Engineer: The target is the bacterial 5-methylcytosine-specific restriction endonuclease McrA.

Target sequence: MAFTDTIKKEAFSRAKDKCEKCGKQLVWTNHNEGERGAWQAHHKTSVSAGGKDYLSNCMILCLDCHKKTRTYGSH

Starting antibody Fv: VH: EVQLLESGPELVRLGASVKVSCKASGYTFTDGDAYWVKQSHGKSLEWIGYINPYFGTTSYNQKFKGKATLTVDKSSSTAFMHLNSLTSEDSAVYYCARSFVGYTTLEINFYWGQGTSVTVSS VL: DIVMTQAAPSVPVTPGESVSISCRSSKSLVEPGLPIRLYWFLQRPGQSPQLLIYRASNRASGVPDRFSGSGSGTAFTLRISKVEAEDVGVYYCMQDMTDPLTFGGGTKLDVK

The predicted pose of the binder on its target:
């Protein structure tokens, strides 16, 4: 299960092109380590815990913050 | 039914502090940002800031940095705004608001509290 | 900051007539491929604001279809067809594209 492009666009707009945890400026097209403003869509409630691909469950995070969320609410 | 219930009216002295609460019900508390808005008598709405209830991340209007502090308590589904060092210019109605997006339709709803009147006496 | 301007502080209208309320932003609210974060609110006398329009043109839940929003870039319009007495109040536009979020100065609808 993954967020649709429509949901990711809505979430990115809500986030005002910034990481929703730390405020780092993001670039829509960049998803890979080493790219400026790289980011991922994050499930607040994980899929394994029953989380859905809804906009309300979608957070926009820079790669550093995305890695750090694994220490809380994983799986 | 989504409801936002603010704490009641406040009459406070110059230089004192006030804390306004906004209790949310009828939806998952972490599903939308909590916004705070000031409306001085006869004037337009001013955004104070918002807080992301999931991470506690804040964004403030520069005008209110140092004046307002936004926090949340997830266990009580309550957002808080603390105003310090009150002056007569802080007398206003303060609203909390929450945006909420429908799970399947992407409809946006914006829910507002009833407003909290803060009156600063000299 | 993005300044939101509503040039008319009030607009008189007779029930049954149509009216348009204008809002301009100091910067384009369009980011290619992203939704326009332009909102319209109504604040009736003695009440909290209520959402009328989001994403420039989408009606919020429960809002009658006599309300419509249009515009893009820097110019936006709220249209009210067949105005009713209950439509009295102050109408605000707001942008949520960049922080700080900013409101227009409001346009009072005087229903005669």

All structures and outcomes here are computed predictions rather than measurements.

Numbering each chain sequentially, what does light-chain R37G do?

Analyst: It is predicted to impair binding. The arginine rests against target S13, in a helix, and with glycine the antibody cannot be placed reliably. That suggests the side chain helps seat it. The starting design remains the parent sequence, the one we build on.

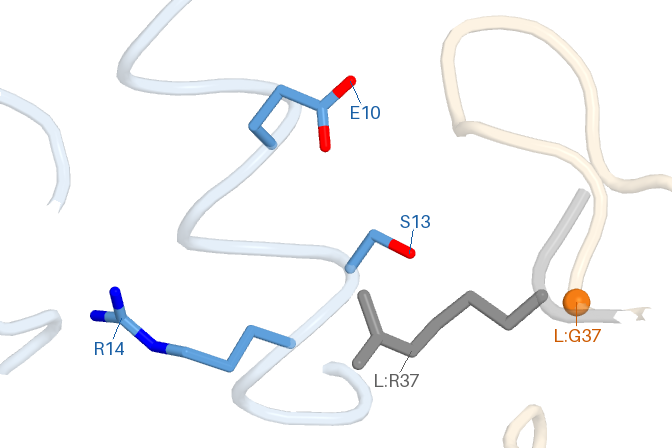
Light-chain R37G is overlaid on the parent's pose near target E10, S13 and R14, with the old side chain gray, the new residue orange and the target's residues blue. In every panel, a dashed line is a polar contact in that particular model; the text follows the consensus of the predictions, so the two can differ.

Engineer: What about heavy-chain Y103G?

Analyst: That is predicted to be harmless. This CDR-H3 tyrosine lies against target Y54 and S56, while glycine makes no lasting contact, so the ring appears dispensable. With no gain, the parent sequence stays.

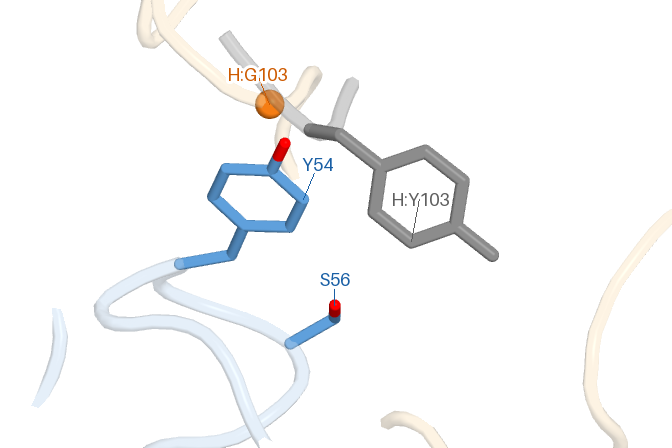
Heavy-chain Y103G is shown beside target Y54 and S56.

Engineer: And heavy-chain F55L/Y103M with light-chain D99K?

Analyst: This design is a far poorer predicted binder, with no dependable pose. Heavy-chain F55, in CDR-H2, normally nestles against target E20, K21, M59 and L61, a patch leucine may cover less well. D99K also puts a positive charge near target K16. Either could hurt, but their effects cannot be separated.

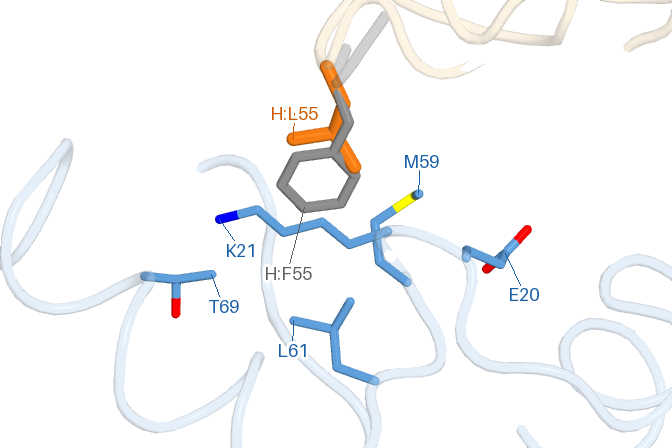
Heavy-chain F55L is overlaid on the parent's pose near target E20, K21, M59 and L61.

Engineer: How does light-chain L34F fare?

Analyst: It is predicted to improve binding. In CDR-L1, leucine contacts target K9 and F12. Phenylalanine keeps those contacts and reaches target W28, so the larger ring probably suits this aromatic patch. Although heavy-chain Y103 loses touch with target S56, this design becomes the parent sequence.

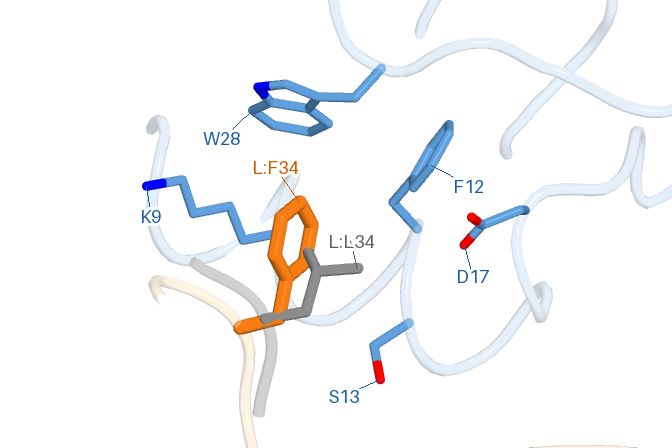
Light-chain L34F is shown with target K9, F12 and W28.

Engineer: On that parent, what does heavy-chain Y103R do?

Analyst: Predicted binding is about unchanged, so it is not kept. Arginine leans on target Y54 as tyrosine does, and its charge brings no evident benefit or cost.

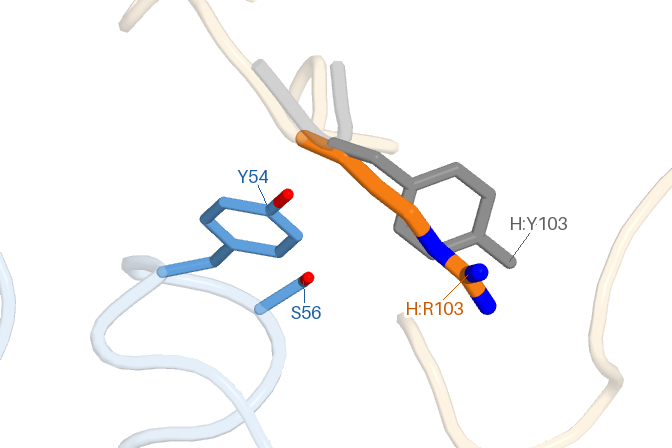
Heavy-chain Y103R appears beside target Y54 and S56.

Engineer: What happens with heavy-chain Y54E?

Analyst: It is predicted to destabilize the complex. This CDR-H2 tyrosine lies along target K44 and hydrogen-bonds to its backbone. Glutamate still touches the lysine but loses that bond, and no salt bridge takes its place. Neighboring opposite charges do not necessarily pair up.

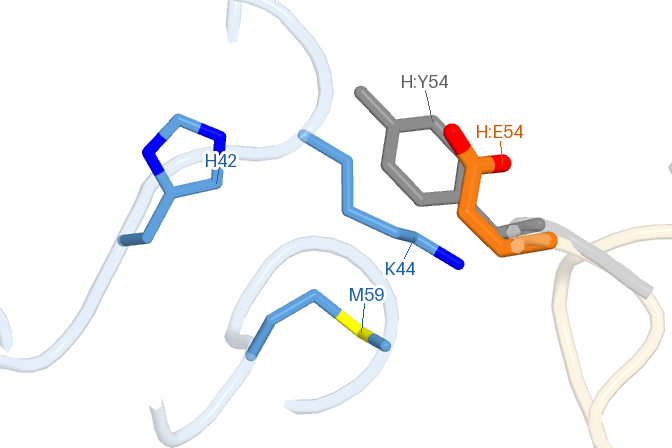
Heavy-chain Y54E is shown with target H42, K44 and M59.

Engineer: How about heavy-chain F55Q/Y103F with light-chain D96Q?

Analyst: The combination is predicted to bind far worse, and its placement is uncertain. It swaps the heavy-chain F55 ring for a polar group beside target M59 and L61, and removes the charge that lets light-chain D96 form a salt bridge with target K16. Both are plausible causes, though neither is isolated.

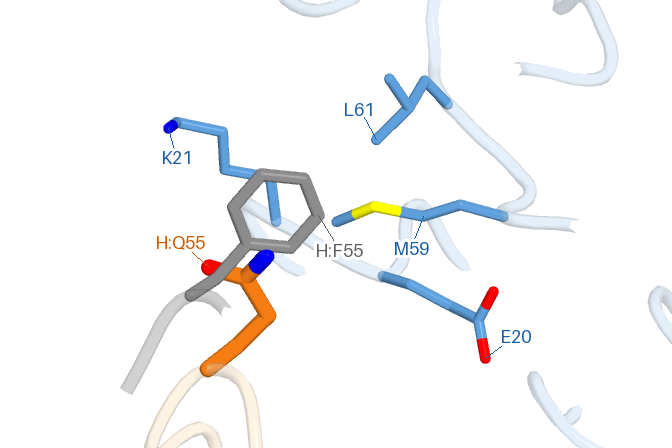
Heavy-chain F55Q is shown among target E20, K21, M59 and L61.

Engineer: And light-chain P35R?

Analyst: It is predicted to be very harmful. The CDR-L1 proline fits against target E10 and S13, whereas the arginine design has no trustworthy pose. Proline is compact and restricts the backbone, so the mutation may crowd the target helix or reshape the antibody loop.

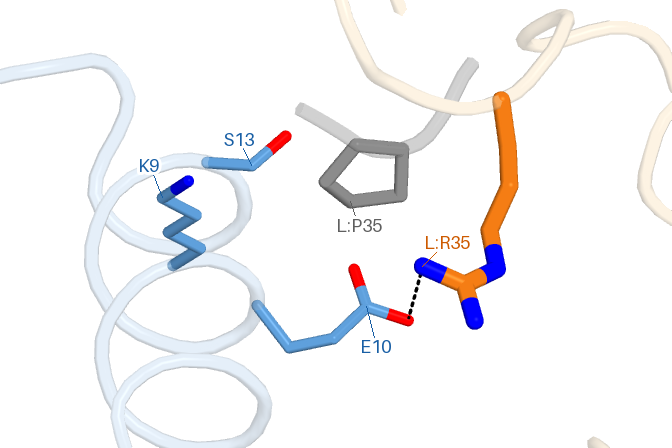
Light-chain P35R appears near target K9, E10 and S13.

Engineer: What does heavy-chain Y103K do?

Analyst: It is predicted to bind about as well as the parent sequence, which stays. Lysine preserves the contact with target Y54, again suggesting that this position needs no ring.

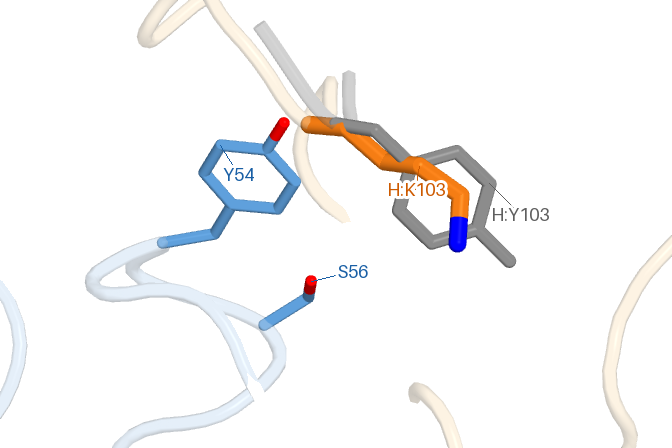
Heavy-chain Y103K is shown with target Y54 and S56.

Engineer: What about heavy-chain Y50W with light-chain P35H/R55H?

Analyst: This design is predicted to impair binding severely, leaving no reliable pose. Besides replacing the proline, it removes light-chain R55, which forms a salt bridge from CDR-L2 to target E10. Histidine is shorter and mostly uncharged, so it is an unlikely substitute. Heavy-chain Y50 only grazes target K16, but the bulkier tryptophan could also contribute.

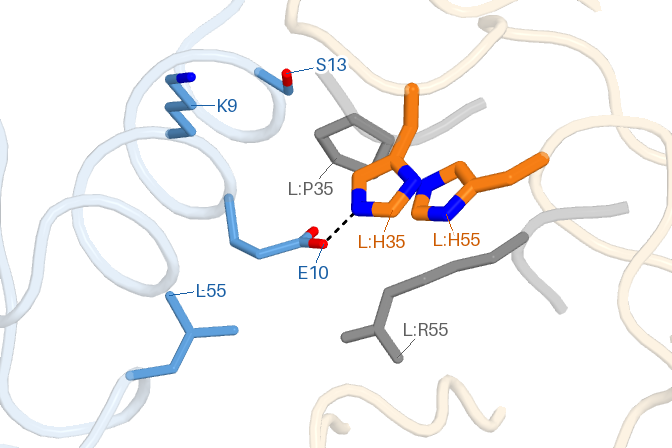
Light-chain P35H/R55H is shown with target K9, E10, S13 and L55.

Engineer: And heavy-chain Y54T/Y103W/T104Y?

Analyst: That is a poorer predicted binder. Heavy-chain positions 103 and 104 touch target Y54 before and after. Threonine at heavy-chain 54, however, hardly reaches target K44 and lacks the hydrogen bond to its backbone. Heavy-chain D31 also loses its salt bridge to that lysine, so the cost probably lies there.

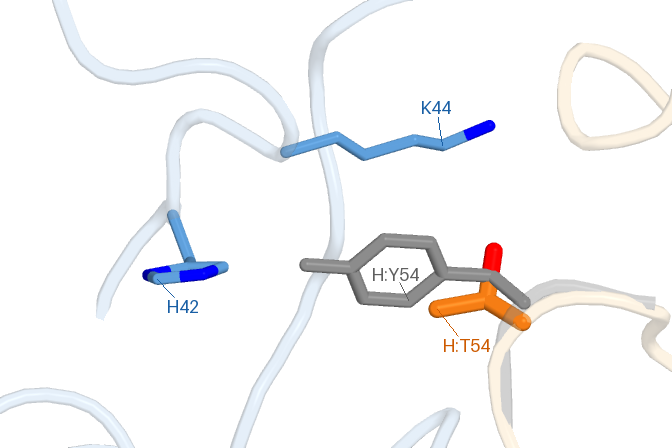
Heavy-chain Y54T appears beside target H42 and K44.

Engineer: How does heavy-chain Y50L with light-chain F34L/T98S compare?

Analyst: It is predicted to bind worse. Back as leucine, light-chain 34 keeps target K9 but loses F12 and W28. Heavy-chain 50 gives up its faint contact with target K16, while light-chain 98 still brushes it. Given the earlier L34F result, the lost ring is the likeliest cause.

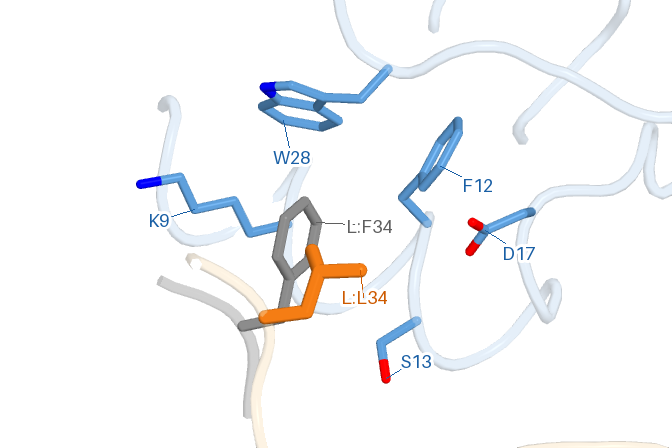
Light-chain F34L is shown with target K9, F12 and W28.

Engineer: What happens with light-chain R37S?

Analyst: It is predicted to destabilize the complex greatly. In this parent sequence, arginine lies across target S13 and R14, and with serine no convincing pose emerges. Like glycine, serine may be too short to support the antibody against that helix.

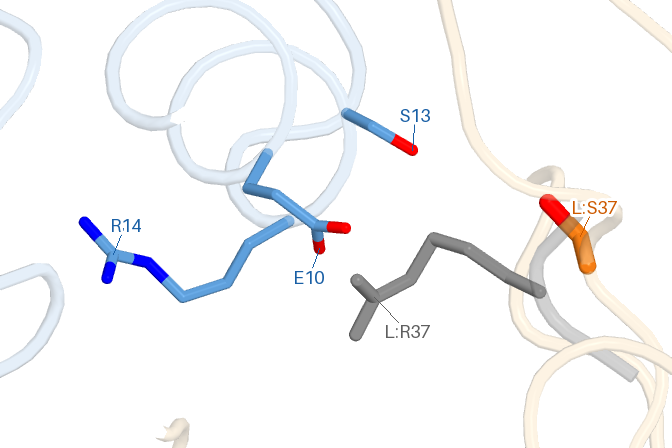
Light-chain R37S is overlaid on the parent's pose near target E10, S13 and R14.

Engineer: And heavy-chain Y54E/Y103S with light-chain D99I?

Analyst: Together they are predicted to be harmful. The glutamate scarcely meets target K44, heavy-chain T30 and D31 lose their bonds to that lysine, and heavy-chain F55 loses target E20. The isoleucine trades a salt bridge with target K16 for nonpolar contact with K16 and K18, while light-chain R37 comes close to the like charge of K16.

There are gains too. The serine hydrogen-bonds to the backbone of target L55 and S56 and to the S56 side chain, and heavy-chain Y35 and Y50 engage target K16. The losses apparently outweigh these, consistent with Y54E alone.

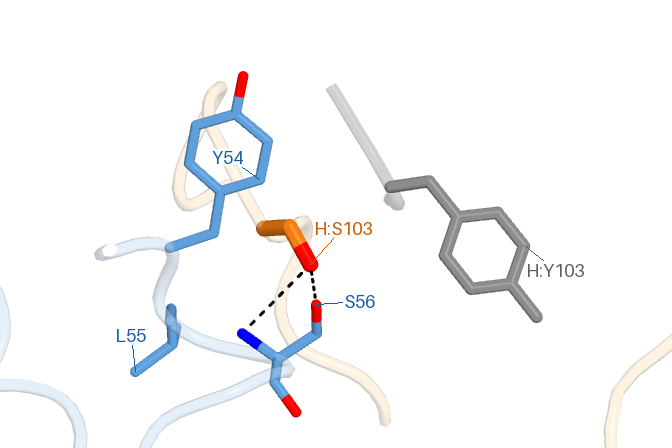
Heavy-chain Y103S is shown near target Y54, L55 and S56, with the parent overlaid on the new pose.

Engineer: What about heavy-chain D31Q with light-chain R37Y/D99E?

Analyst: This design is predicted to bind far worse and cannot be positioned with confidence. Glutamine lacks the charge that pairs with target K44, and glutamate lengthens a side chain already paired with target K16. Earlier results make the loss of light-chain R37 from target S13 and R14 a suspect, but the blame may be shared.

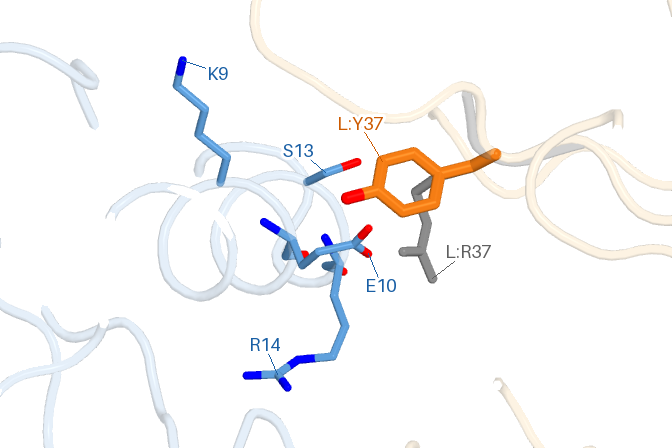
Light-chain R37Y is overlaid on the parent's pose near target K9, E10, S13 and R14.

Engineer: How does heavy-chain V101I/Y103D/L106F fare?

Analyst: These CDR-H3 mutations are predicted to stabilize the complex, and all enter the parent sequence. Isoleucine keeps valine's contact with target L55. Aspartate still touches target Y54 and adds hydrogen bonds to the backbone of target L55 and S56 and to the S56 side chain. Phenylalanine extends leucine's contact with target L55 to T6, I7 and E10.

Elsewhere, heavy-chain Y54 reaches target M59 and light-chain D99 pairs with target K18, while light-chain R37 loses target R14. The hydrogen bonds and broader packing may both help, but no single mutation can take the credit.

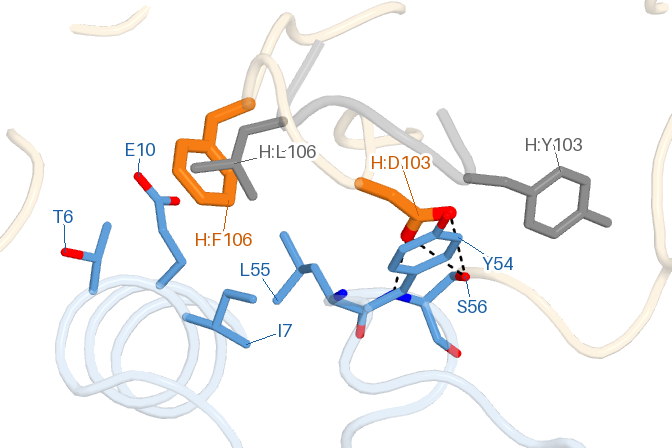
Heavy-chain Y103D/L106F is shown with target T6, I7, E10, Y54, L55 and S56.

Engineer: What does light-chain L101T do?

Analyst: It is predicted to be helpful and is carried forward. In CDR-L3, leucine simply rests against target K16. Threonine hydrogen-bonds to it, and light-chain D96 gains a salt bridge to the same lysine. The smaller, polar side chain may let that charge settle among suitable partners.

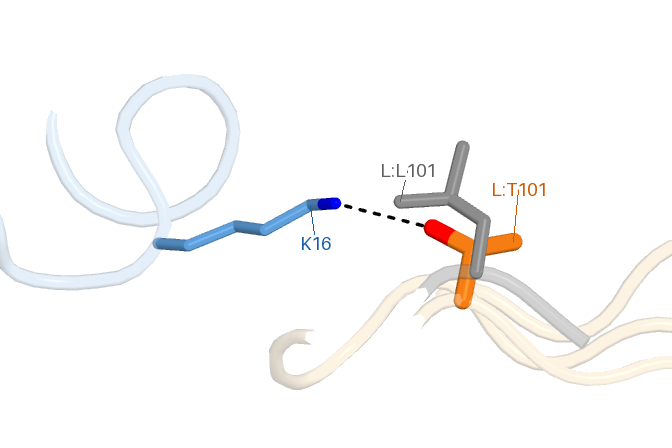
Light-chain L101T appears beside target K16.

Engineer: And light-chain D99I by itself?

Analyst: It is predicted to be harmless, and the parent sequence stays. Salt bridges to target K16 and K18 give way to nonpolar contact with both. Light-chain T101 loses its hydrogen bond to K16, while light-chain D96 settles against that lysine. Lysine has a long hydrocarbon stem, so packing may offset the lost polar bonds.

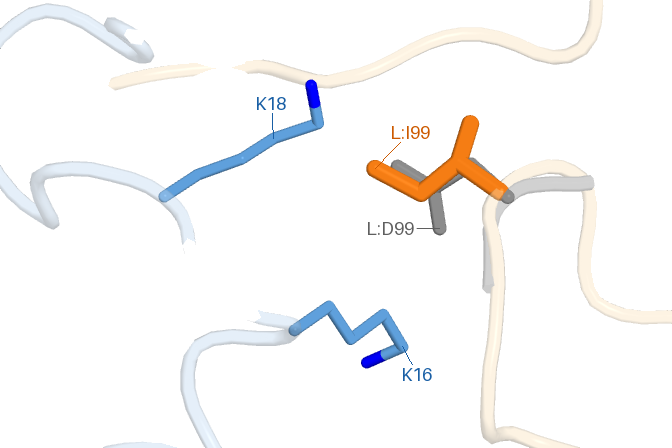
Light-chain D99I is shown with target K16 and K18.

Engineer: Which design is best overall?

Analyst: The one with heavy-chain V101I/Y103D/L106F and light-chain L34F/L101T. It is a far better predicted binder than the start, with moderate confidence in its modelled interface.

Final sequence: VH: EVQLLESGPELVRLGASVKVSCKASGYTFTDGDAYWVKQSHGKSLEWIGYINPYFGTTSYNQKFKGKATLTVDKSSSTAFMHLNSLTSEDSAVYYCARSFIGDTTFEINFYWGQGTSVTVSS VL: DIVMTQAAPSVPVTPGESVSISCRSSKSLVEPGFPIRLYWFLQRPGQSPQLLIYRASNRASGVPDRFSGSGSGTAFTLRISKVEAEDVGVYYCMQDMTDPTTFGGGTKLDVK

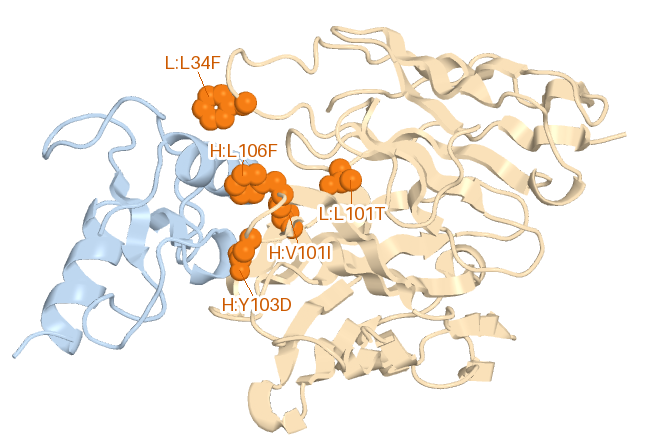
The whole final complex shows the target in pale blue and the antibody in pale orange, with side chains that differ from the start as orange spheres.

Engineer: What does this target want from a binder?

Analyst: The predictions favor aromatic rings on its nonpolar patches: light-chain F34 against target F12 and W28 and, judging only from combined mutations, heavy-chain F55 against target M59 and L61 and heavy-chain F106 against target I7 and L55.

They also favor well-placed polar partners for its charges. Target K44 is held by heavy-chain T30, D31 and Y54, target K16 by light-chain D96 and T101, and target E10 by light-chain R55. Light-chain 99 accepts aspartate or isoleucine. Heavy-chain 103 is tolerant too, although short polar side chains there add hydrogen bonds to target L55 and S56.

For predicted binding, avoid shrinking light-chain R37 or putting a bulky residue in place of light-chain P35, both of which sit against target S13. Keep the tyrosine at heavy-chain 54 as well, since glutamate is a poorer predicted partner for target K44 despite its complementary charge.